# Reading an antibody interface on a Lysobacter sigma factor domain

A lone tryptophan sits in a helix near the start of our target, the RNA polymerase sigma factor 70 region 4 type 2 domain-containing protein from Lysobacter. The binder is an antibody Fv, numbered sequentially along each chain.

Target: MDKERIWSEFVAALDSLPPTTRAVFLLHRLFDANFEDIERTTGVRMEACSRHLDVARRAMFDAAQRQSRASQDDSPQDPMR

Starting design: VH: QVQLKQSDAELVKPGASVKISCKASGYDFTFGNMHWVKQKPEQGLDWIGYINPNSGGAKYNEKFKDKVTLTADKSSSTASMHLNSLTSEDSAVYFCKRTHGMTVYWGQGTTLTVSS VL: DILMTQSHKFMSTSVGDRVSITCKASQDVLFLVAWYQQKPGRSPKVLIYSAFIRQTGVPDRFTGSGSGTDFTLTISNVQSEDLTDYFCQQYDDPPQTFGVGTKLELK

The predicted pose of the binder on its target:
């Protein structure tokens, strides 16, 4: 599947997140911040970081499933079938 | 520009201890974790652990927790890995690495040779 | 710990071919996989992160695909400089873990 579609699904999933949840996810997964770093820089309590990451994880999982399903639907003449 | 510059290669005797350092520049050293990775010749990469330079908190892979101590010095922007009770099994290239701005940066590697 | 399995230690190819290197995670890691190239005596170089996103400066012939547990690095139009080692890595859950690597060599 082409690069632009994959990138669009990733960006759309990030944009679908509440702003606080998106910030926690980006800091944790893209900047390798631990929960102490996140609380220090954003004010989000360490206890809440886990819940934000769970919300983000679900959204990213749903985006990954949409991408996988779209690839299968776009290959009706898969030689392996 | 993010740079991770590691200390020079070490040749040490069995039973000794060694410190391998990683000096960071080009970003806020106290934000995020510094990771350490071991690579033996013709083998894969083993994650050793990380240190949070701000808090000094570290997390270790269980297989290294009795071998390795991780430290960080905020004033010099330097993370260090201390290996104790060295044996030939500790001979490897050791890397520091970190993520910054969605890019992964690696130090150049420090070769440790443990030889009689 | 999450095990990252690269089933082929070696893969043979020819310049100009298309090759796909696979990696399986022992549990769902979403998109949170990186691919590295490593030449002898050098540090690993990131090619792909977030399973799909090519690092700036990496040629278009490198593409990443997959999600969940099954990931693929595809090299189209293989060049002679591509005949080296490739590792996958998950960064979903600490400790970060790596595949053992796949060496791409001339057929």
């Amino acid at each position: 599947m082409d690069k632009e579609r994959i990138w669009s699904e990733f960006v759309a999933a990030l944009d679908s997140l509440p702003p606080t949840t998106r910030a926690v996810f980006l800091l944790h997964r893209l900047f390798d911040a631990n929960f102490e770093d996140i609380e220090r820089t954003t004010g989000v309590r360490m206890e809440a970081c886990s819940r934000h990451l769970d919300v983000a994880r679900r959204a990213m999982f749903d985006a990954a499933q949409r991408q996988s399903r779209a690839s299968q639907d776009d290959s009706p003449q898969d030689p392996m079938r | 520009q993010v740079q991770l510059k590691q200390s020079d290669a070490e040749l040490v005797k069995p039973g000794a201890s060694v410190k391998i350092s990683c000096k960071a520049s080009g970003y806020d050293f106290t934000f995020g974790n510094m990771h350490w990775v071991k690579q033996k010749p013709e083998q894969g990469l083993d994650w050793i652990g990380y240190i949070n330079p701000n808090s000094g908190g570290a997390k270790y892979n269980e297989k290294f927790k009795d071998k390795v101590t991780l430290t960080a010095d905020k004033s010099s922007s330097t993370a260090s890995m201390h290996l104790n009770s060295l044996t030939s099994e500790d001979s490897a290239v050791y890397f520091c690495k970190r993520t910054h701005g969605m890019t992964v940066y690696w130090g150049q590697g420090t070769t440790l040779t443990v030889s009689s | 710990d999450i095990l990252m399995t690269q089933s082929h230690k070696f893969m043979s190819t020819s310049v100009g071919d298309r090759v796909s290197i696979t990696c399986k995670a022992s549990q769902d890691v979403l998109f949170l996989v990186a691919w590295y190239q490593q030449k002898p005596g050098r540090s690993p170089k990131v090619l792909i992160y977030s399973a799909f996103i090519r690092q700036t400066g990496v040629p278009d012939r490198f593409t990443g695909s997959g999600s969940g547990t099954d990931f693929t690095l595809t090299i189209s139009n293989v060049q002679s400089e591509d005949l080296t080692d490739y590792f996958c890595q998950q960064y979903d859950d600490p400790p970060q873990t790596f595949g053992v690597g796949t060496k791409l060599e001339l057929k």

Every structure and binding change here comes from computer prediction rather than laboratory measurement. Each mutant is compared with the parent, the best design so far.

## VH R98->M + VL S50->R

Problem: What happens when CDR-H3 loses an arginine and CDR-L2 gains one?

Solution: The pair is predicted to diminish binding sharply. In the parent, VH R98 grazes target F31, and VL S50 grazes target F10 and L30. The mutant has no reliable pose. Arginine may fit poorly beside those hydrophobic residues, but either mutation could be responsible.

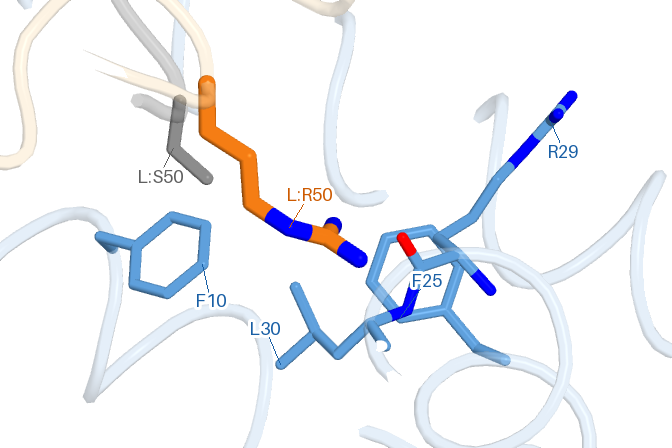
VL S50->R laid onto the parent's pose near target F10, F25, R29 and L30, with the old side chain gray, the new one orange and the target blue. Each close-up shows one of several predicted models, with close polar atoms joined by dashes; some don't hold up in repeat predictions, and the text doesn't count them.

## VH H35->N

Problem: Can asparagine stand in for this CDR-H1 histidine?

Solution: The swap is predicted to diminish binding. VH H35 hydrogen-bonds to D32 in a target loop. Asparagine can also donate a hydrogen bond, but may fall short here; the mutant's placement is too uncertain to tell.

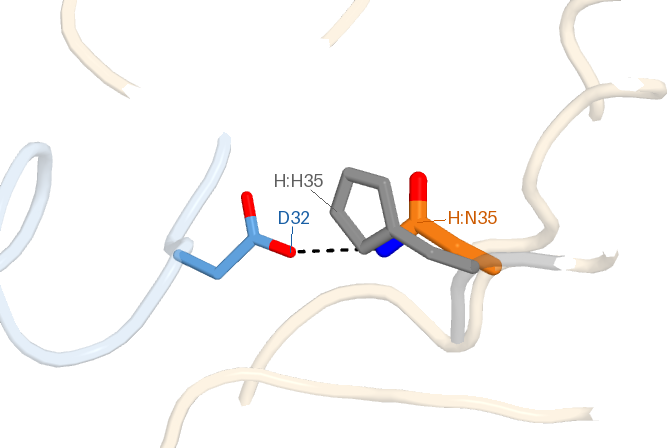
VH H35->N beside target D32.

## VL D92->R

Problem: What does reversing a charge in CDR-L3 do?

Solution: It is predicted to diminish binding. VL D92 forms salt bridges with target R29 and R57, plus a backbone hydrogen bond to R29. No dependable pose emerges for the mutant, which plausibly suffers from trading attraction for repulsion.

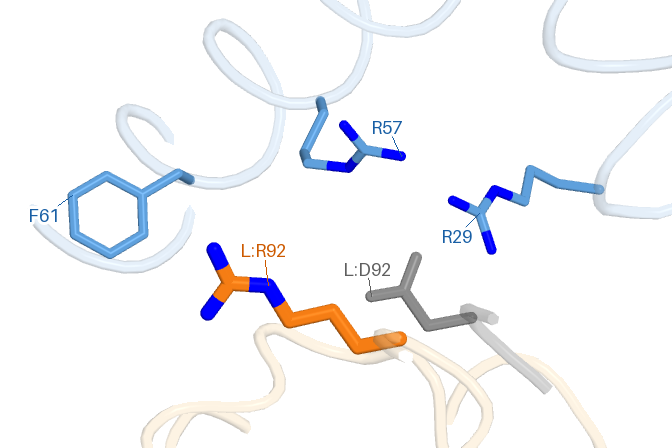
VL D92->R with target R29, R57 and F61.

## VL I53->K

Problem: How does lysine fare at this CDR-L2 position?

Solution: Lysine is predicted to diminish binding. VL I53 rests against the tryptophan, target W7. The new contacts are uncertain, but a charged tip probably suits that ring less well than a branched hydrocarbon does.

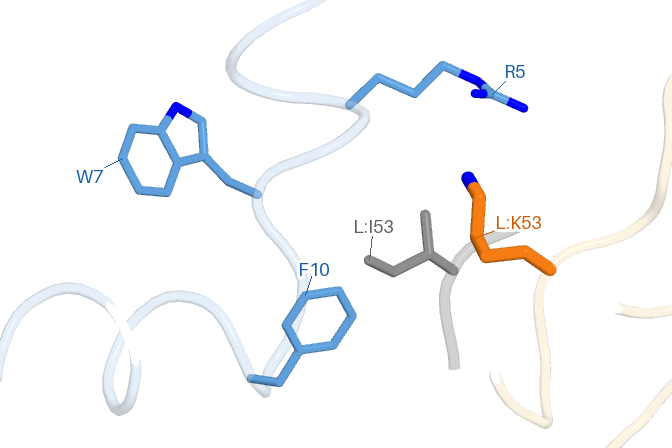
VL I53->K near target R5, W7 and F10.

## VL F52->L

Problem: Does the neighboring CDR-L2 position need its ring?

Solution: Leucine is predicted to leave binding essentially unchanged. VL F52 packs against target I6, which leucine only brushes. Elsewhere, VH S55 gains a hydrogen bond to target E36, while VL L30 loses contact with target M60. These shifts may cancel, and the parent stays.

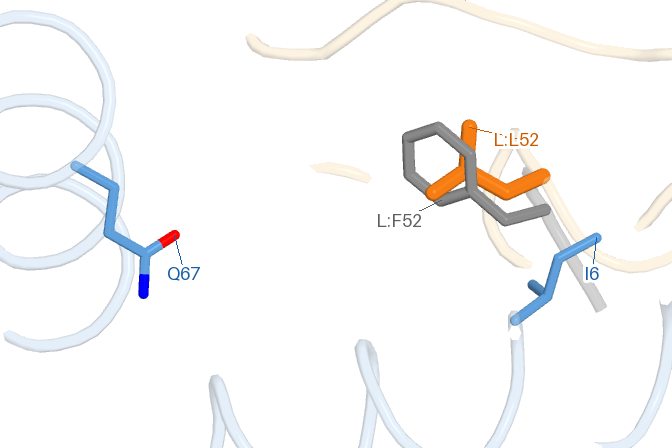
VL F52->L with target I6 and Q67.

## VH G101->T

Problem: What if this CDR-H3 glycine acquires a side chain?

Solution: Predicted binding holds steady. Glycine skims target L30, and threonine skims target F31 instead. There seems to be room here, but threonine adds little and is not kept.

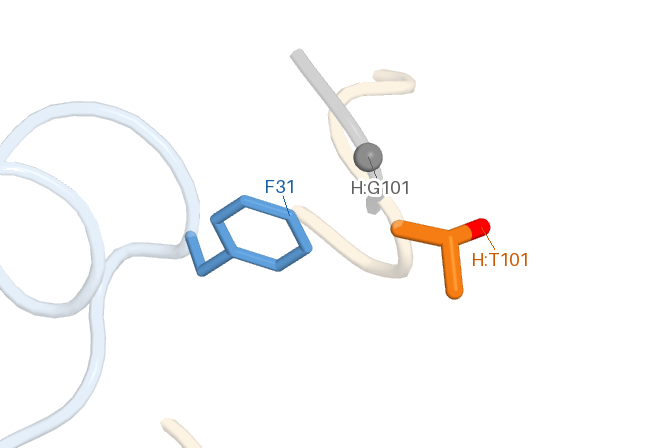
VH G101->T beside target F31.

## VL F31->L + VL R54->W

Problem: What follows when CDR-L1 loses a ring and CDR-L2 gains one?

Solution: Together they are predicted to make little difference to binding. Leucine keeps VL F31's packing against target M60 and A64. Tryptophan replaces a positive charge near target K3 with packing on target K3 and I6, and VL D60 gains a salt bridge to that lysine. However, VL L30 loses target M60, perhaps offsetting the gains. Neither mutation is kept.

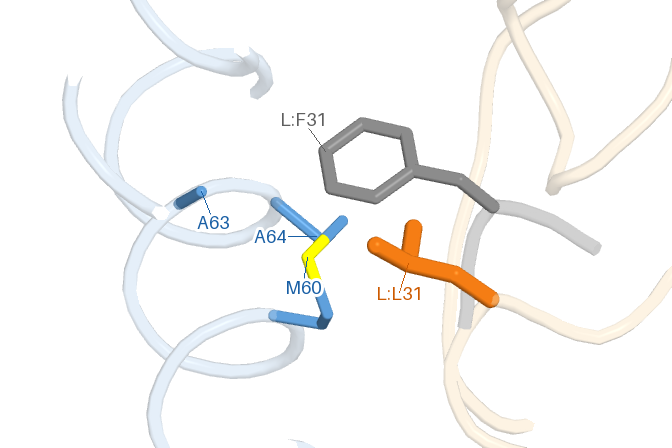
VL F31->L with target M60, A63 and A64.

## VH G101->Q + VL I53->L

Problem: How do glutamine in CDR-H3 and leucine in CDR-L2 fare together?

Solution: They are predicted to boost binding, and this mutant becomes the parent. VH Q101 brushes target F31, where glycine brushed target L30. VL L53 packs against target W7 as isoleucine did, preserving the hydrophobic character that lysine gave up. These similar contacts do not explain the gain, and neither mutation can be credited alone.

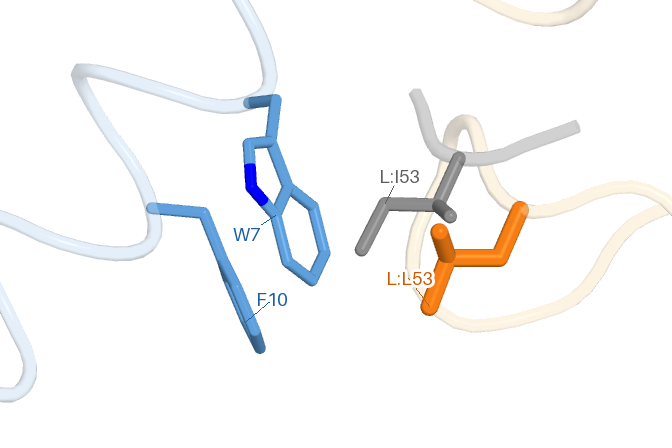
VL I53->L with target W7 and F10.

## VL D92->Y

Problem: Can an uncharged aromatic replace the CDR-L3 aspartate?

Solution: Tyrosine is predicted to diminish binding, and leaves the pose unresolved. The parent's aspartate pairs with target R29 and R57. Since both a positive and a neutral replacement fare worse, the negative charge probably matters, though both are also bulkier.

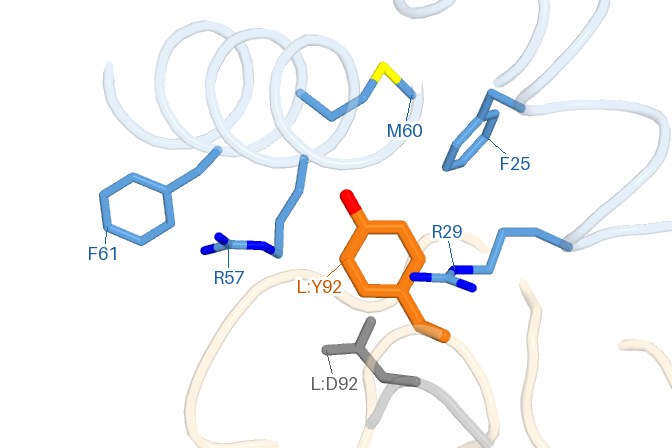
VL D92->Y among target F25, R29, R57, M60 and F61.

## VH N54->R + VL F31->E

Problem: What comes of adding one charge to CDR-H2 and another to CDR-L1?

Solution: The combination is predicted to diminish binding greatly. VH N54 lightly touches target N34, E36 and R40, while VL F31 now packs against target F10. The mutant cannot be placed with confidence. Glutamate may disrupt packing of the kind leucine preserved, or arginine may repel target R40; the two effects cannot be separated.

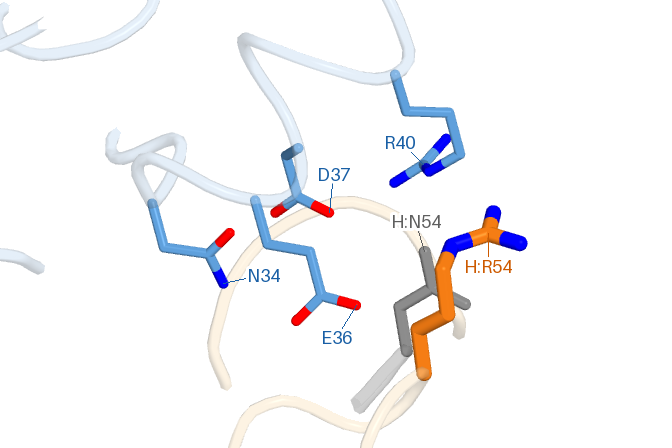
VH N54->R near target N34, E36, D37 and R40.

## VH F31->H + VH N52->Y

Problem: What about polar rings in both CDR-H1 and CDR-H2?

Solution: This mutant is predicted to diminish binding. VH F31 lies against target A33 and D37, and VH N52 hydrogen-bonds to target N34 and E36. Histidine may pack less well, or tyrosine may be too large, but without a trustworthy pose both remain guesses.

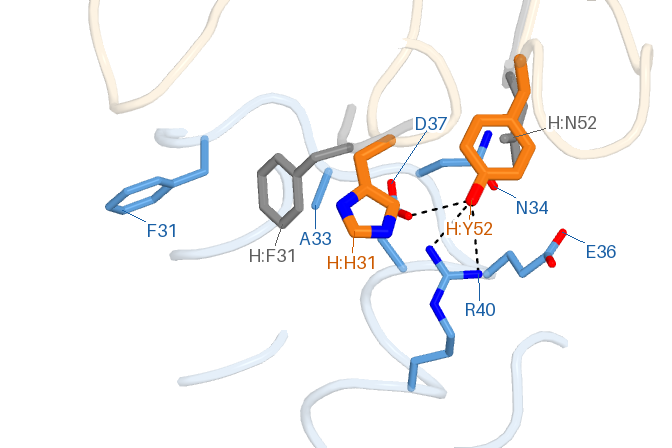
VH N52->Y + VH F31->H with target F31, A33, N34, E36, D37 and R40.

## VH G32->R + VL L30->V

Problem: What if a CDR-H1 residue grows while a CDR-L1 residue shrinks?

Solution: The pair is predicted to diminish binding steeply, with no convincing pose. The VH G32 backbone hydrogen-bonds to target N34 and D37, an approach that arginine could obstruct. VL L30 packs against target R57, M60 and F61, which the shorter valine might not reach.

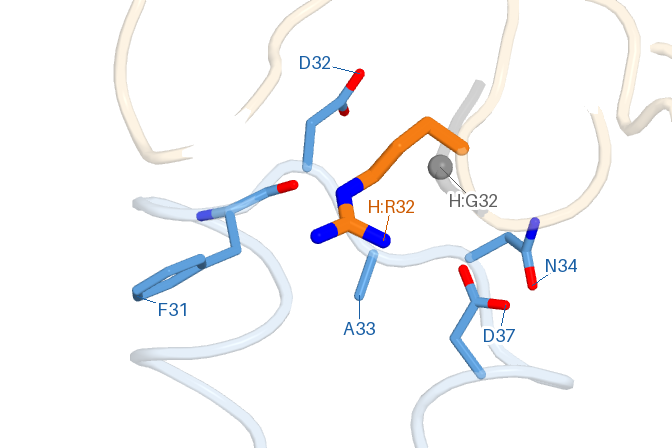
VH G32->R laid onto the parent's pose near target F31, D32, A33, N34 and D37.

## VH N52->L

Problem: How does leucine compare with asparagine in CDR-H2?

Solution: Leucine is predicted to boost binding and joins the parent. It gives up hydrogen bonds to target N34 and E36 but packs against both. Meanwhile, the VH T30 backbone gains a hydrogen bond to target R40, and VH N33 gains bonds to the side chain and backbone of target D32. Leucine, nearer asparagine in size than tyrosine is, may let the neighboring loop settle better.

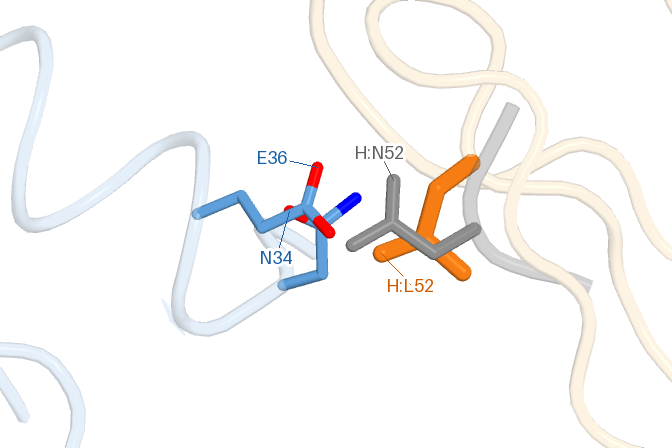
VH N52->L with target N34 and E36.

## VH G32->K + VL D28->Y

Problem: What do lysine in CDR-H1 and tyrosine in CDR-L1 bring?

Solution: They are predicted to diminish binding severely, leaving no credible pose. The VH G32 backbone bonds to target D37. VL D28 meets target R57 through a salt bridge and a backbone hydrogen bond, and packs against target F61. Tyrosine cannot keep that charge pair. Both long replacements for VH G32 accompany large losses, suggesting crowding, though neither is tested alone.

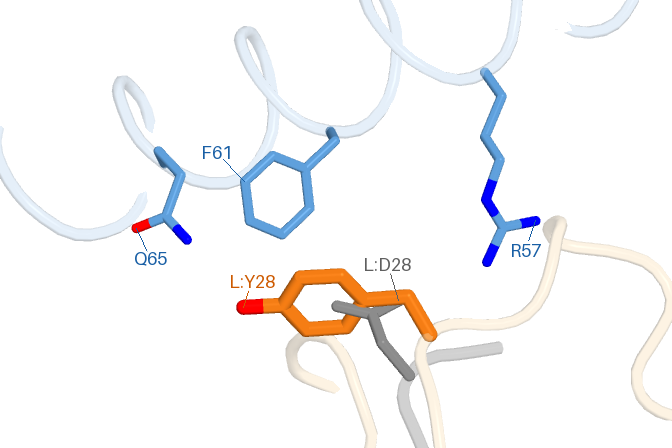
VL D28->Y laid onto the parent's pose near target R57, F61 and Q65.

## VL Y91->L

Problem: What happens when this CDR-L3 tyrosine becomes leucine?

Solution: The mutation is predicted to boost binding and is kept. The VL Y91 backbone hydrogen-bonds to target R29, which leucine only grazes. In exchange, framework residue VL Y49 gains a hydrogen bond to the backbone of target L30. The smaller side chain may allow that adjustment.

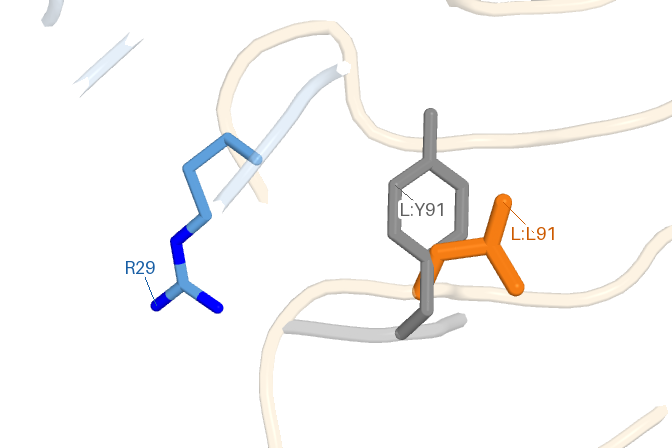
VL Y91->L beside target R29.

## What this target wants

The best design carries VH N52->L + VH G101->Q + VL I53->L + VL Y91->L. Its predicted binding is far better than the starting design's, and its modelled interface is moderately confident.

Final design: VH: QVQLKQSDAELVKPGASVKISCKASGYDFTFGNMHWVKQKPEQGLDWIGYILPNSGGAKYNEKFKDKVTLTADKSSSTASMHLNSLTSEDSAVYFCKRTHQMTVYWGQGTTLTVSS VL: DILMTQSHKFMSTSVGDRVSITCKASQDVLFLVAWYQQKPGRSPKVLIYSAFLRQTGVPDRFTGSGSGTDFTLTISNVQSEDLTDYFCQQLDDPPQTFGVGTKLELK

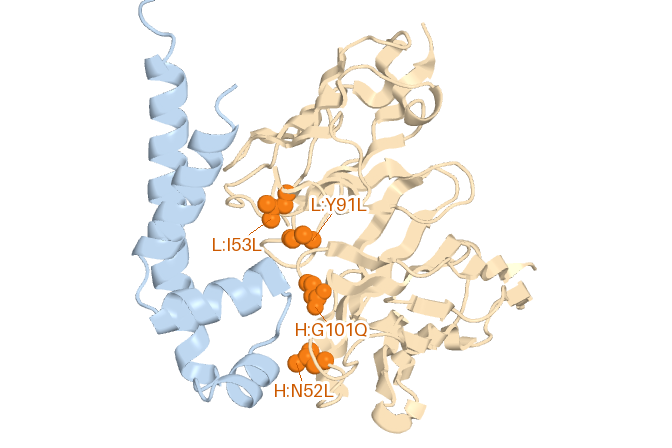
The final complex, with the target pale blue, the binder pale orange and side chains that differ from the start as orange spheres.

The predictions favor aspartate at VL 92, between target R29 and R57, and histidine at VH 35, facing target D32. They favor hydrophobic packing from VL 53 onto target W7, and leucine at VH 52 and VL 91, even at the cost of direct hydrogen bonds. VL 52 and VH 101 appear tolerant of change.

Evidence from paired mutations is less certain, but supports keeping glycine at VH 32 near target D37, aspartate at VL 28 near target R57, and hydrophobic side chains at VH 31, VL 30 and VL 31. The predictions argue against removing acids beside the target's arginines, placing charges against its hydrophobic patches, or adding bulk where the binder's backbone comes close.